The target is the tensin-type phosphatase domain of the phosphatidylinositol 3,4,5-trisphosphate 3-phosphatase cnrN from Dictyostelium discoideum.

Target sequence: FKSKEMDLDLDLSYITDNILAMGFPGTGLEASWRNSIDDVCELLKQKHHGKYMIWNLSERVYDYSKLNNQILEFPFLDHHPPPLSLLFEIVNSLSNWLKADAENVAVVHCKGGKGRTGTIICCYLYYSCQFEIMDDAKNHFAEKRSKMKKGVTQPSQQRYINYFKEIVSGS

Starting nanobody, numbered sequentially along its chain: QLQLVESGGGLVQAGGSLRLSCTASGSSYGMGWFRQGPGKEREFVASIRVSSGRAYYVDSVKGRFTISRDNAKNTLYLQMNSLKSEDTAVYYCAAPRTISDDQDFHWGKGTRVTVSS

Backbone model:
């Protein structure tokens, strides 16, 4: 996300109008290749007026008070899928938040905002019937999130996306 | 394998200016400066996002220091103006090792800056 008017340059993508994917909200040098937590706060305040919730999929924490403590922790290992029960738990929590208010936005991040984040977002997009075909959800995420059009690349994450699809569809 | 070499340190009077350089052997996603004063822990000074040129500063140097980069030469600069005695430190150039590594940086050897009052 880049805006001269807001003076922002974030590793953050609108996957849909109300689903955002981002890199880790850090400080110091890390802000120069992931995100500044202060800049993330500024975007969410100006664009979404505090109607956000953040899904932290990383194994790291940060100063949650900078984001009004509006963070849910769902850590799982980098380059791995979540356990299948956790995957459904995360998707259900996204669904509940987004259904509660039409103005609500969900912000999902891990470290890079791509593999683990993409796993969750693709499953939610399929679960919520925004895409009838899971490969279309994966392609949509890749197009919105990556200049190289490479969204979820880890084979185990792709397998768990397929397992999720099969359970939801009854296949 | 990324090599970072700092230069430009020296002795300068308070109120003076100095320009530090850091030459990198290759590209990185971001680069920055840290410093370590006598008896103190290493602290962040400034960083720059290579893709956009957006800069980040610690509050104590805002308005006095300017970070910049020459992309063609893989060279990072720190222009230090209005220097104070508390700016006395060894200044280190840093870059991330990989996008997946948290807080794991390539470090230069450092260049000493001494500000006399």
């Amino acid at each position: 996300f880049k805006s001269k008017e807001m003076d922002l340059d974030l590793d953050l993508s609108y996957i849909t109008d109300n689903i955002l994917a981002m890199g880790f909200p850090g400080t110091g040098l890390e802000a120069s290749w992931r995100n500044s937590i202060d800049d993330v706060c500024e975007l969410l305040k100006q664009k979404h007026h505090g109607k956000y919730m953040i899904w932290n999929l990383s194994e790291r924490v940060y100063d949650y008070s900078k984001l009004n403590n509006q963070i849910l922790e769902f850590p799982f290992l980098d380059h791995h899928p979540p356990p299948l029960s956790l995957l459904f738990e995360i998707v259900n929590s996204l669904s509940n938040w987004l259904k509660a208010d039409a103005e609500n936005v969900a912000v999902v991040h891990c470290k890079g905002g791509k593999g683990r984040t993409g796993t969750i977002i693709c499953c939610y997009l399929y679960y919520s019937c925004q895409f009838e075909i899971m490969d279309d959800a994966k392609n949509h995420f890749a197009e919105k999130r990556s200049k190289m059009k490479k969204g979820v690349t880890q084979p185990s994450q792709q397998r768990y996306i397929n397992y999720f699809k099969e359970i939801v569809s009854g296949s | 394998q990324l090599q970072l070499v700092e230069s430009g340190g020296g002795l300068v009077q308070a109120g003076g200016s100095l320009r530090l350089s850091c030459t990198a052997s290759g590209s990185s996603y971001g680069m920055g400066w840290f410093r370590q004063g006598p008896g103190k822990e290493r602290e962040f000074v400034a960083s720059i996002r290579v893709s956009s040129g957006r800069a980040y500063y610690v509050d104590s140097v805002k308005g006095r220091f300017t970070i910049s980069r020459d992309n063609a030469k893989n060279t990072l600069y720190l222009q230090m103006n209005s220097l104070k005695s508390e700016d006395t430190a060894v200044y280190y150039c840093a870059a991330p090792r990989t996008i997946s590594d948290d807080q794991d940086f390539h470090w230069g050897k450092g260049t000493r800056v001494t500000v006399s009052s």

Every structure and outcome here is a computed prediction, and none is a laboratory measurement.

## Candidate 1: Pro96Val/Gln103Ala

Judged against the starting design, our first template, Pro96Val/Gln103Ala has a looser predicted hold on the target. In the template, binder Pro96 rests against target Trp33, and binder Gln103 forms a hydrogen bond with target Glu30. An alanine side chain cannot make that bond, and valine lacks proline's backbone restraint. Either could matter, but the candidate cannot be placed reliably enough to tell.

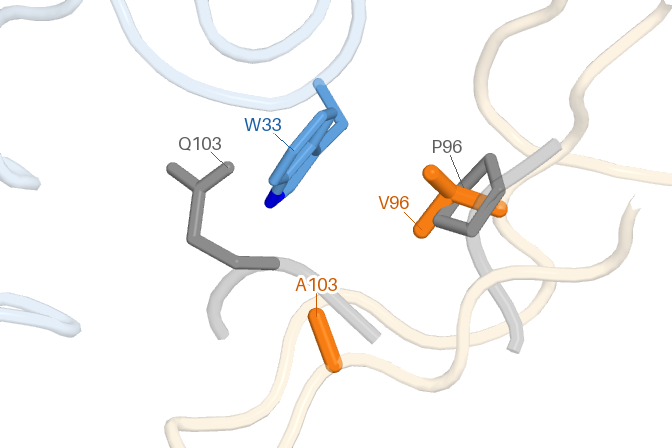
Gln103Ala/Pro96Val near target Trp33, with the template overlaid on the new pose, old side chains in gray, new ones in orange and the target in blue. Dashes in these pictures mark polar contacts in a single prediction; a bond that most other predictions lack is treated as absent in the text.

## Candidate 2: Tyr29Asp/Pro96Val/Phe105Glu

For this binder, Tyr29Asp/Pro96Val/Phe105Glu is predicted to be roughly neutral, and the template stays. All three original residues touch target Trp33, and binder Phe105 also meets target Leu29. Trading two aromatic rings for carboxylates would ordinarily be costly beside such nonpolar partners. The new pose is uncertain, so the contacts do not explain why it is tolerated.

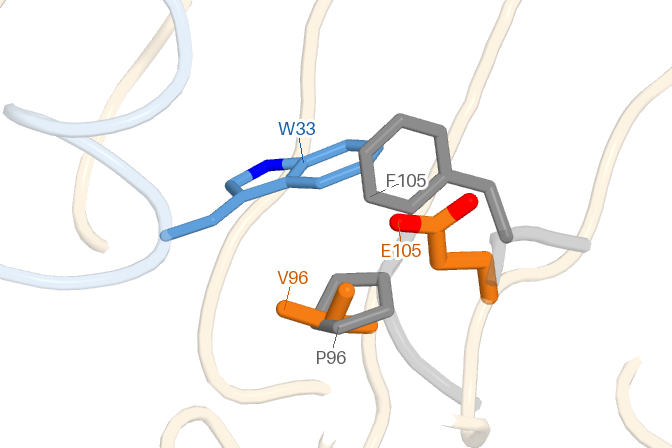
Phe105Glu/Pro96Val and target Trp33, with the template overlaid on the new pose.

## Candidate 3: Arg49Glu/Ser52Tyr/Phe105Tyr

When binding is modelled for Arg49Glu/Ser52Tyr/Phe105Tyr, the changes hurt it. Binder Arg49 normally hydrogen-bonds to the backbone of target Ala31 and Arg34 and lies against target Asp9, which also bonds to binder Ser52. Glutamate might repel that aspartate, and tyrosine might crowd it, while the third change adds a hydroxyl near target Leu29 and Trp33. No dependable pose emerges, and the three effects cannot be separated.

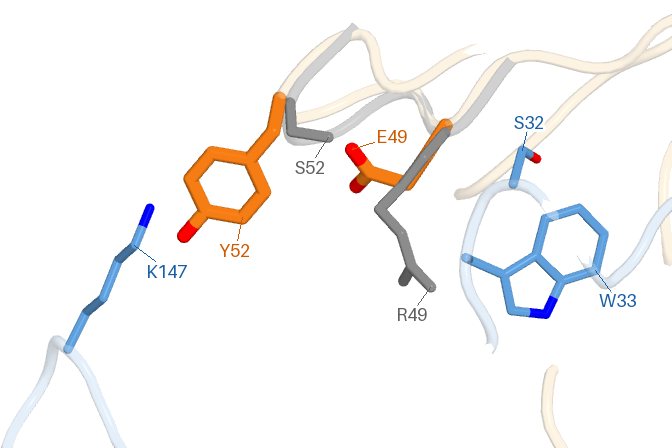
Arg49Glu/Ser52Tyr in an overlay with target Ser32, Trp33 and Lys147.

## Candidate 4: Thr98Arg

Following Thr98Arg, the binder is expected to hold the target about as tightly as before. Neither side chain keeps a consistent contact with the target in this setting. Small shifts elsewhere may cancel: binder Ile99 takes up packing against target Trp33, for example, while binder Phe105 gives it up. The change is not carried forward.

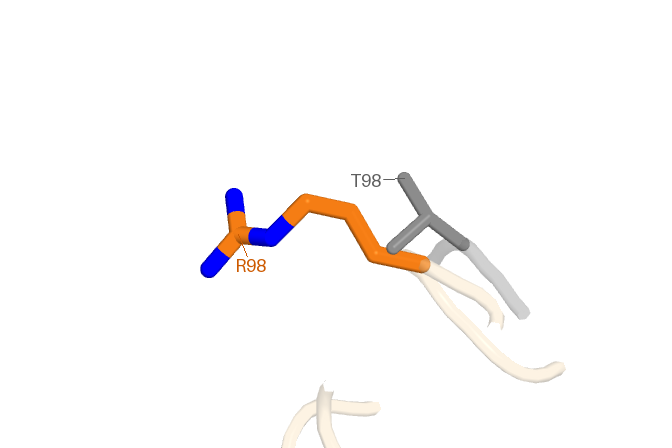
Thr98Arg in an overlay, with no target residue near enough to draw.

## Candidate 5: Arg54Tyr/Ser100Tyr/Asp102Tyr

Compared with the template, Arg54Tyr/Ser100Tyr/Asp102Tyr has a weaker computed grip. The template has salt bridges from binder Arg54 to target Asp7 and Asp39, and from binder Asp102 to target Arg34, Arg60 and Lys111. The backbone of binder Ser100 also bonds to that lysine. Neutral tyrosines cannot replace the charge pairs, a plausible cause of the loss, although their own placement is unresolved.

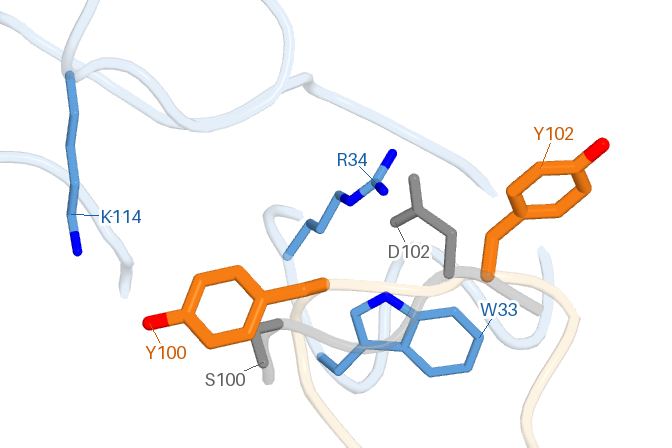
Asp102Tyr/Ser100Tyr in an overlay with target Trp33, Arg34 and Lys114.

## Candidate 6: Tyr29Asp/Pro96Val/Gln103Ala

Tyr29Asp/Pro96Val/Gln103Ala helps predicted binding, and this candidate becomes the template. Binder Val96 keeps the packing against target Trp33, and binder Ala103 joins it, giving up glutamine's bond to target Glu30. Binder Asp29 only grazes target Ser32 and Trp33. Elsewhere, binder Thr98 reaches the tryptophan and binder Asp101 meets target Gly112.

Only Tyr29Asp separates this candidate from candidate 1, so it matters in this combination. Removing the bulky tyrosine may let the binder's long loop settle around target Trp33.

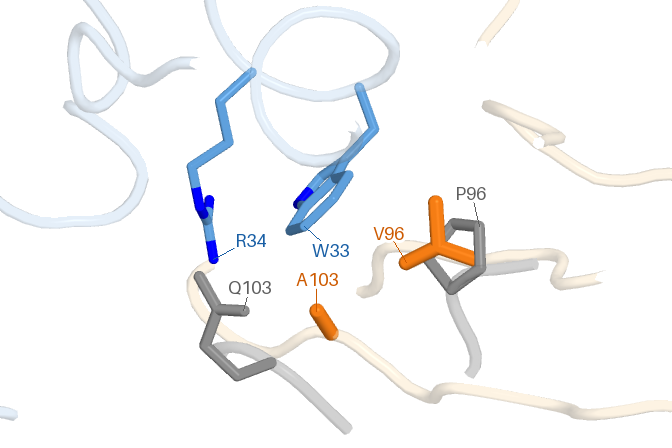
Gln103Ala/Pro96Val with target Trp33 and Arg34, the earlier binder overlaid on the new pose.

## Candidate 7: Ser52Thr/Ala55Thr/Ser100Gly

Evaluated on the new template, Ser52Thr/Ala55Thr/Ser100Gly hurts modelled binding. Binder Thr52 still touches target Asp9 but lacks serine's hydrogen bond, and binder Arg49 loses its contacts with the same aspartate. Binder positions 55 and 100 have no lasting target contact before or after. The disturbance around the aspartate is a likely cause, though the other changes could act through loop shape.

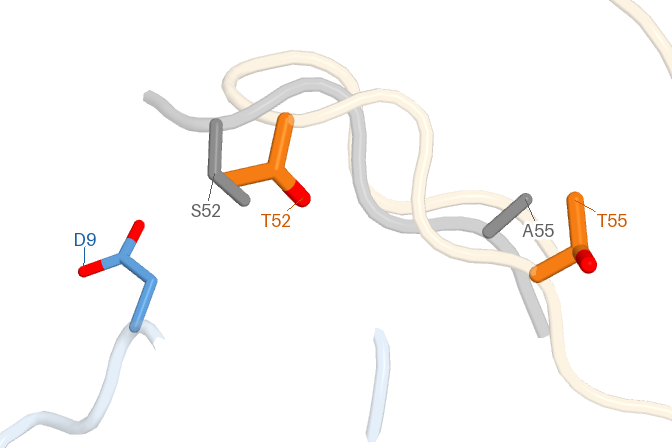
Ser52Thr/Ala55Thr with target Asp9.

## Candidate 8: Ser52Thr

With Ser52Thr alone, the nanobody is predicted to bind far less tightly. Binder Ser52 both packs against target Asp9 and hydrogen-bonds to it, whereas the threonine version finds no trustworthy pose. Threonine keeps the hydroxyl and adds just a methyl group, which suggests that branching here crowds the site or turns the hydroxyl away.

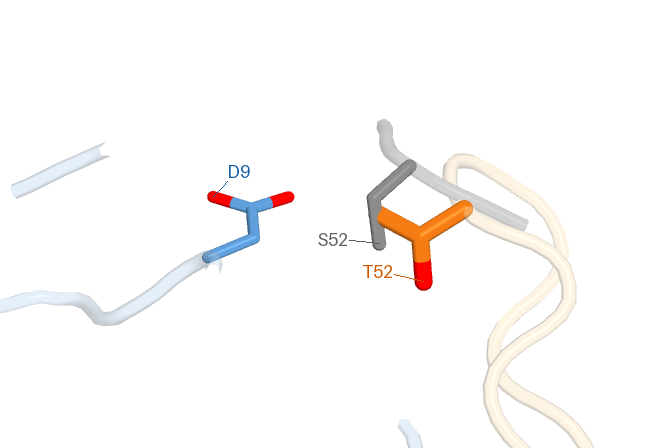
Ser52Thr with target Asp9.

## Candidate 9: Ser52Thr/Thr98Arg

Set against the template, the predicted hold of Ser52Thr/Thr98Arg is about level, and the pair is not adopted. Binder Thr52 loses the hydrogen bond and only brushes target Asp7 and Asp9. Binder Arg98, however, keeps the contact with target Trp33 and adds a salt bridge to target Asp11. Comparison with candidate 8 shows that arginine offsets a large penalty, perhaps through this bridge, which it does not form in candidate 4.

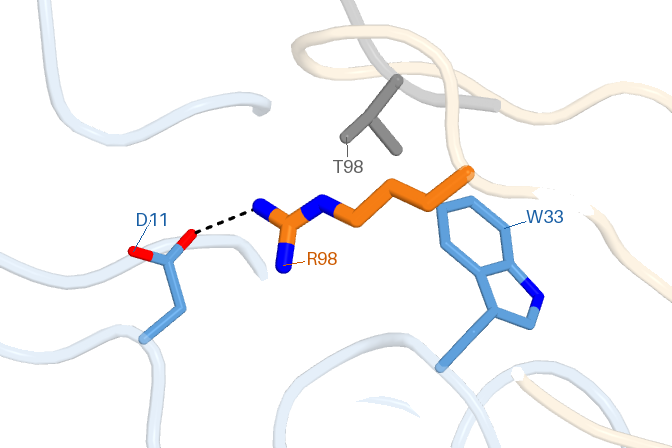
Thr98Arg with target Asp11 and Trp33.

## Candidate 10: Ser51Lys/Arg54Asn/Thr98Phe

In this binder, Ser51Lys/Arg54Asn/Thr98Phe greatly hinders computed binding. In the template, binder Ser51 bonds to target Asp9, binder Arg54 pairs with target Asp7 and Asp39, and binder Thr98 touches target Trp33. Short, neutral asparagine cannot keep the salt bridges, and the other two replacements need more room. Without a credible pose, no single change can be blamed.

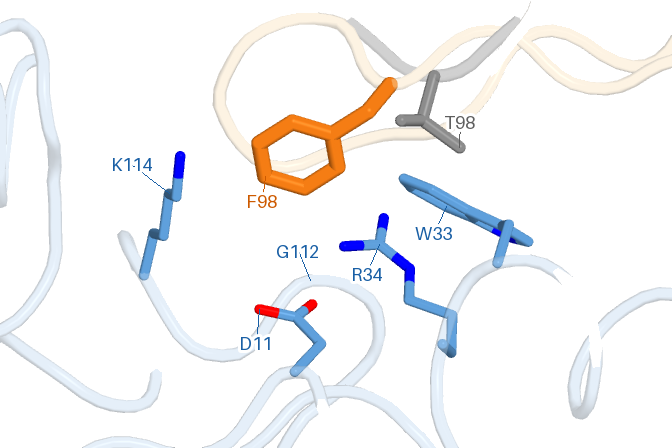
Thr98Phe with target Asp11, Trp33, Arg34, Gly112 and Lys114.

## Candidate 11: Ser52Arg/Ala103Ile

Binding is modelled for Ser52Arg/Ala103Ile, and it suffers badly. Both changes enlarge small binder residues that already touch the target, Ser52 at target Asp9 and Ala103 at target Trp33. Arginine beside aspartate looks attractive, but a charge pair needs space and suitable geometry. Crowding is a reasonable guess, though the new contacts cannot be assigned.

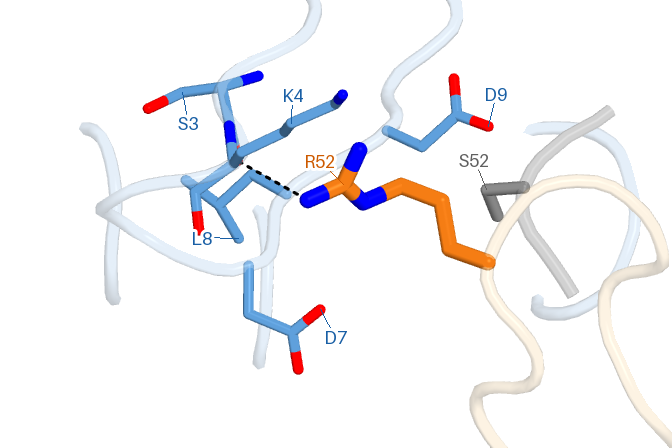
Ser52Arg with target Ser3, Lys4, Asp7, Leu8 and Asp9.

## Candidate 12: Ser28Thr/Ser52Thr/Ala103Gly

After Ser28Thr/Ser52Thr/Ala103Gly, the binder is expected to hold on much less tightly. Binder Ser28 has no regular target partner, and glycine removes the methyl that binder Ala103 sets against target Trp33. The resulting pose is unreliable. Because Ser52Thr, beside target Asp9, causes a large loss by itself, this candidate says little about the other two changes.

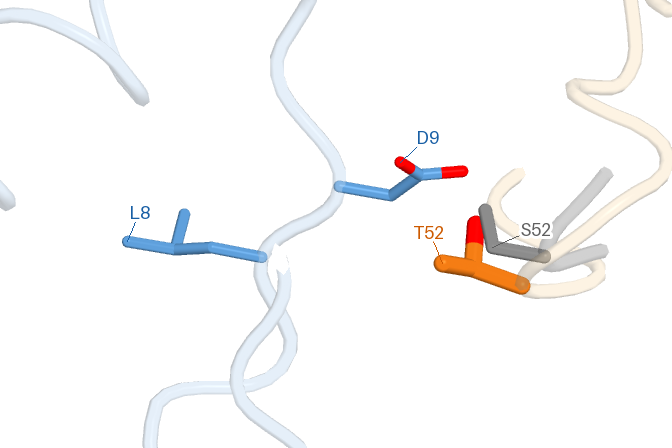
Ser52Thr with target Leu8 and Asp9.

## Candidate 13: Gly30Tyr/Met31Ser/Arg49Tyr

Relative to the template, Gly30Tyr/Met31Ser/Arg49Tyr has a far looser modelled hold. Binder Gly30 and Met31 only skim the target, whereas binder Arg49 bonds to the backbone of target Asp9, Ala31 and Arg34 and lies along target Ser32 and Trp33. Tyrosine cannot reproduce arginine's spread of hydrogen bond donors. That may explain the lack of a settled pose, although the other changes could also distort the binder.

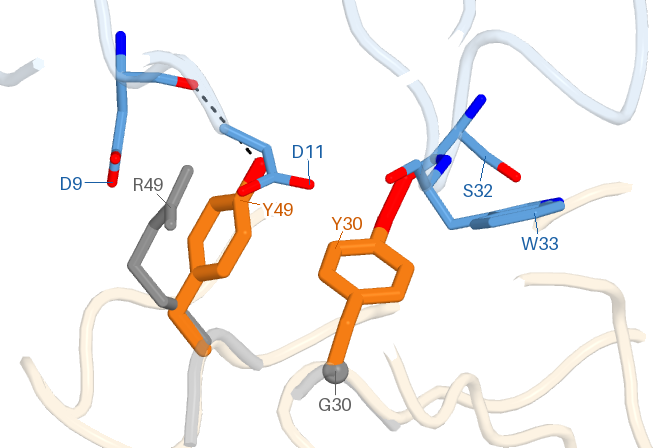
Arg49Tyr/Gly30Tyr in an overlay with target Asp9, Asp11, Ser32 and Trp33.

## Candidate 14: Ser52Thr/Phe105Glu

Ser52Thr/Phe105Glu is predicted to hinder binding. Binder Thr52 again meets target Asp9 without a hydrogen bond. Binder Glu105 stays against target Leu29 but loses phenylalanine's contact with target Trp33, while binder Ser47 and Arg49 gain bonds to target Ser32. The loss is milder than with Ser52Thr alone, suggesting that this template does not need the aromatic ring.

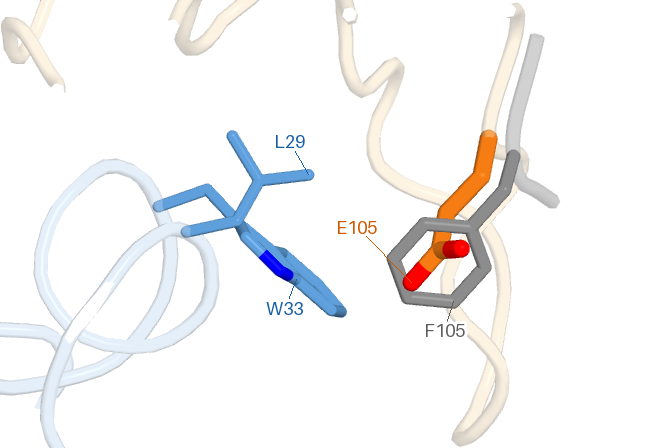
Phe105Glu with target Leu29 and Trp33.

## Candidate 15: Thr98Arg/Phe105Glu

When binding is computed for Thr98Arg/Phe105Glu, the pair helps greatly, and this candidate becomes the template. Binder Arg98 lies against target Trp33, as threonine does, while binder Glu105 leaves that ring and scarcely reaches target Leu29. The added contacts come from between them: binder Asp101 meets target Lys111, and binder Asp102 forms a salt bridge with target Arg34.

The loop may sit more favorably, but other contacts vanish, including those of binder Arg49 with target Asp9. The contacts do not fully explain so large a gain, and neither change is tested alone on the same template.

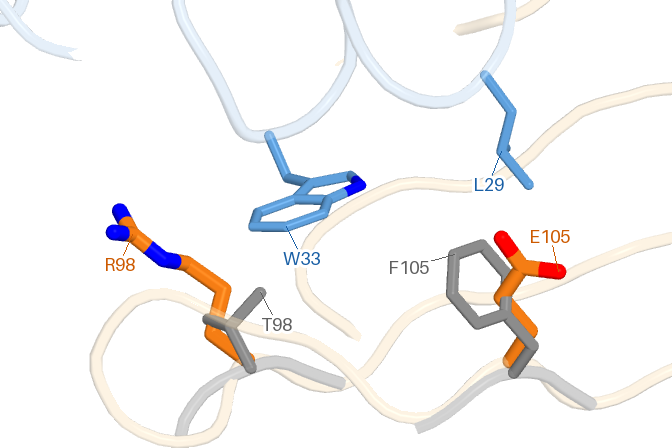
Thr98Arg/Phe105Glu with target Leu29 and Trp33, the earlier binder overlaid on the new pose.

## Candidate 16: Ala103Gly

Following Ala103Gly, the nanobody is predicted to bind slightly more tightly, and the change joins the template. Binder Gly103 retains only a trace of alanine's contact with target Trp33, and binder Asp102 loses its bridge to target Arg34. In exchange, binder Arg49 and Ser52 close against target Asp9, and binder Ser51 hydrogen-bonds to it. Glycine's flexibility may permit a small adjustment across the interface.

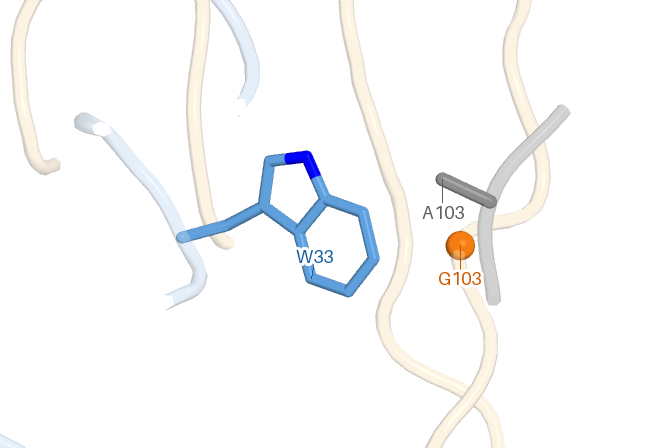
Ala103Gly with target Trp33.

## Candidate 17: Ser52Lys/Gly103Thr

Judged against this template, Ser52Lys/Gly103Thr has a much weaker predicted hold and is set aside. Binder Ser52 fits against target Asp9 and binder Gly103 lightly touches target Trp33, but their replacements give no convincing pose. As in candidate 11, both positions grow together, so excess bulk at either could be responsible.

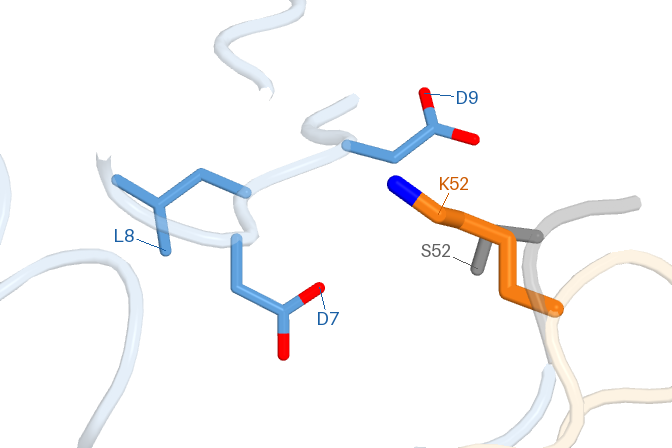
Ser52Lys with target Asp7, Leu8 and Asp9.

## What the predictions favor

Candidate 16 ranks highest, with far better predicted binding than the start. It carries Tyr29Asp/Pro96Val/Thr98Arg/Gln103Gly/Phe105Glu.

Its sequence: QLQLVESGGGLVQAGGSLRLSCTASGSSDGMGWFRQGPGKEREFVASIRVSSGRAYYVDSVKGRFTISRDNAKNTLYLQMNSLKSEDTAVYYCAAVRRISDDGDEHWGKGTRVTVSS

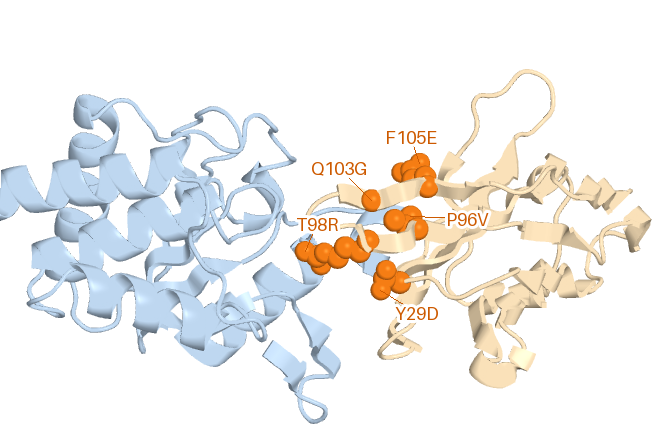
The whole final complex, with the target in pale blue, the binder in pale orange and side chains that differ from the start as orange spheres.

The predictions favor a binder that covers target Leu29 and Trp33 and matches the charges around them. Binder Phe34, Ser47 and Val96 meet the leucine, while binder Arg49, Val96 and Arg98 meet the tryptophan. Three binder arginines supply polar anchors: Arg49 bonds to the backbone of target Ala31 and Arg34, Arg54 pairs with target Asp7 and Asp39, and Arg98 pairs with target Asp11. Binder Ser51 and Tyr56 offer hydrogen bonds to target Asp9 and Asp39 respectively, and the binder's acidic Asp101 and Asp102 face target Lys111.

Small side chains are favored at binder position 52, where serine suits target Asp9, and at 103, where glycine narrowly leads alanine. The aromatic rings at binder positions 29 and 105 can give way to acidic residues, with benefits that appear in combination with other changes. The predictions argue against branching or bulk at binder position 52 and, on the less direct evidence of combined changes, against replacing binder Arg49, Arg54 or Asp102.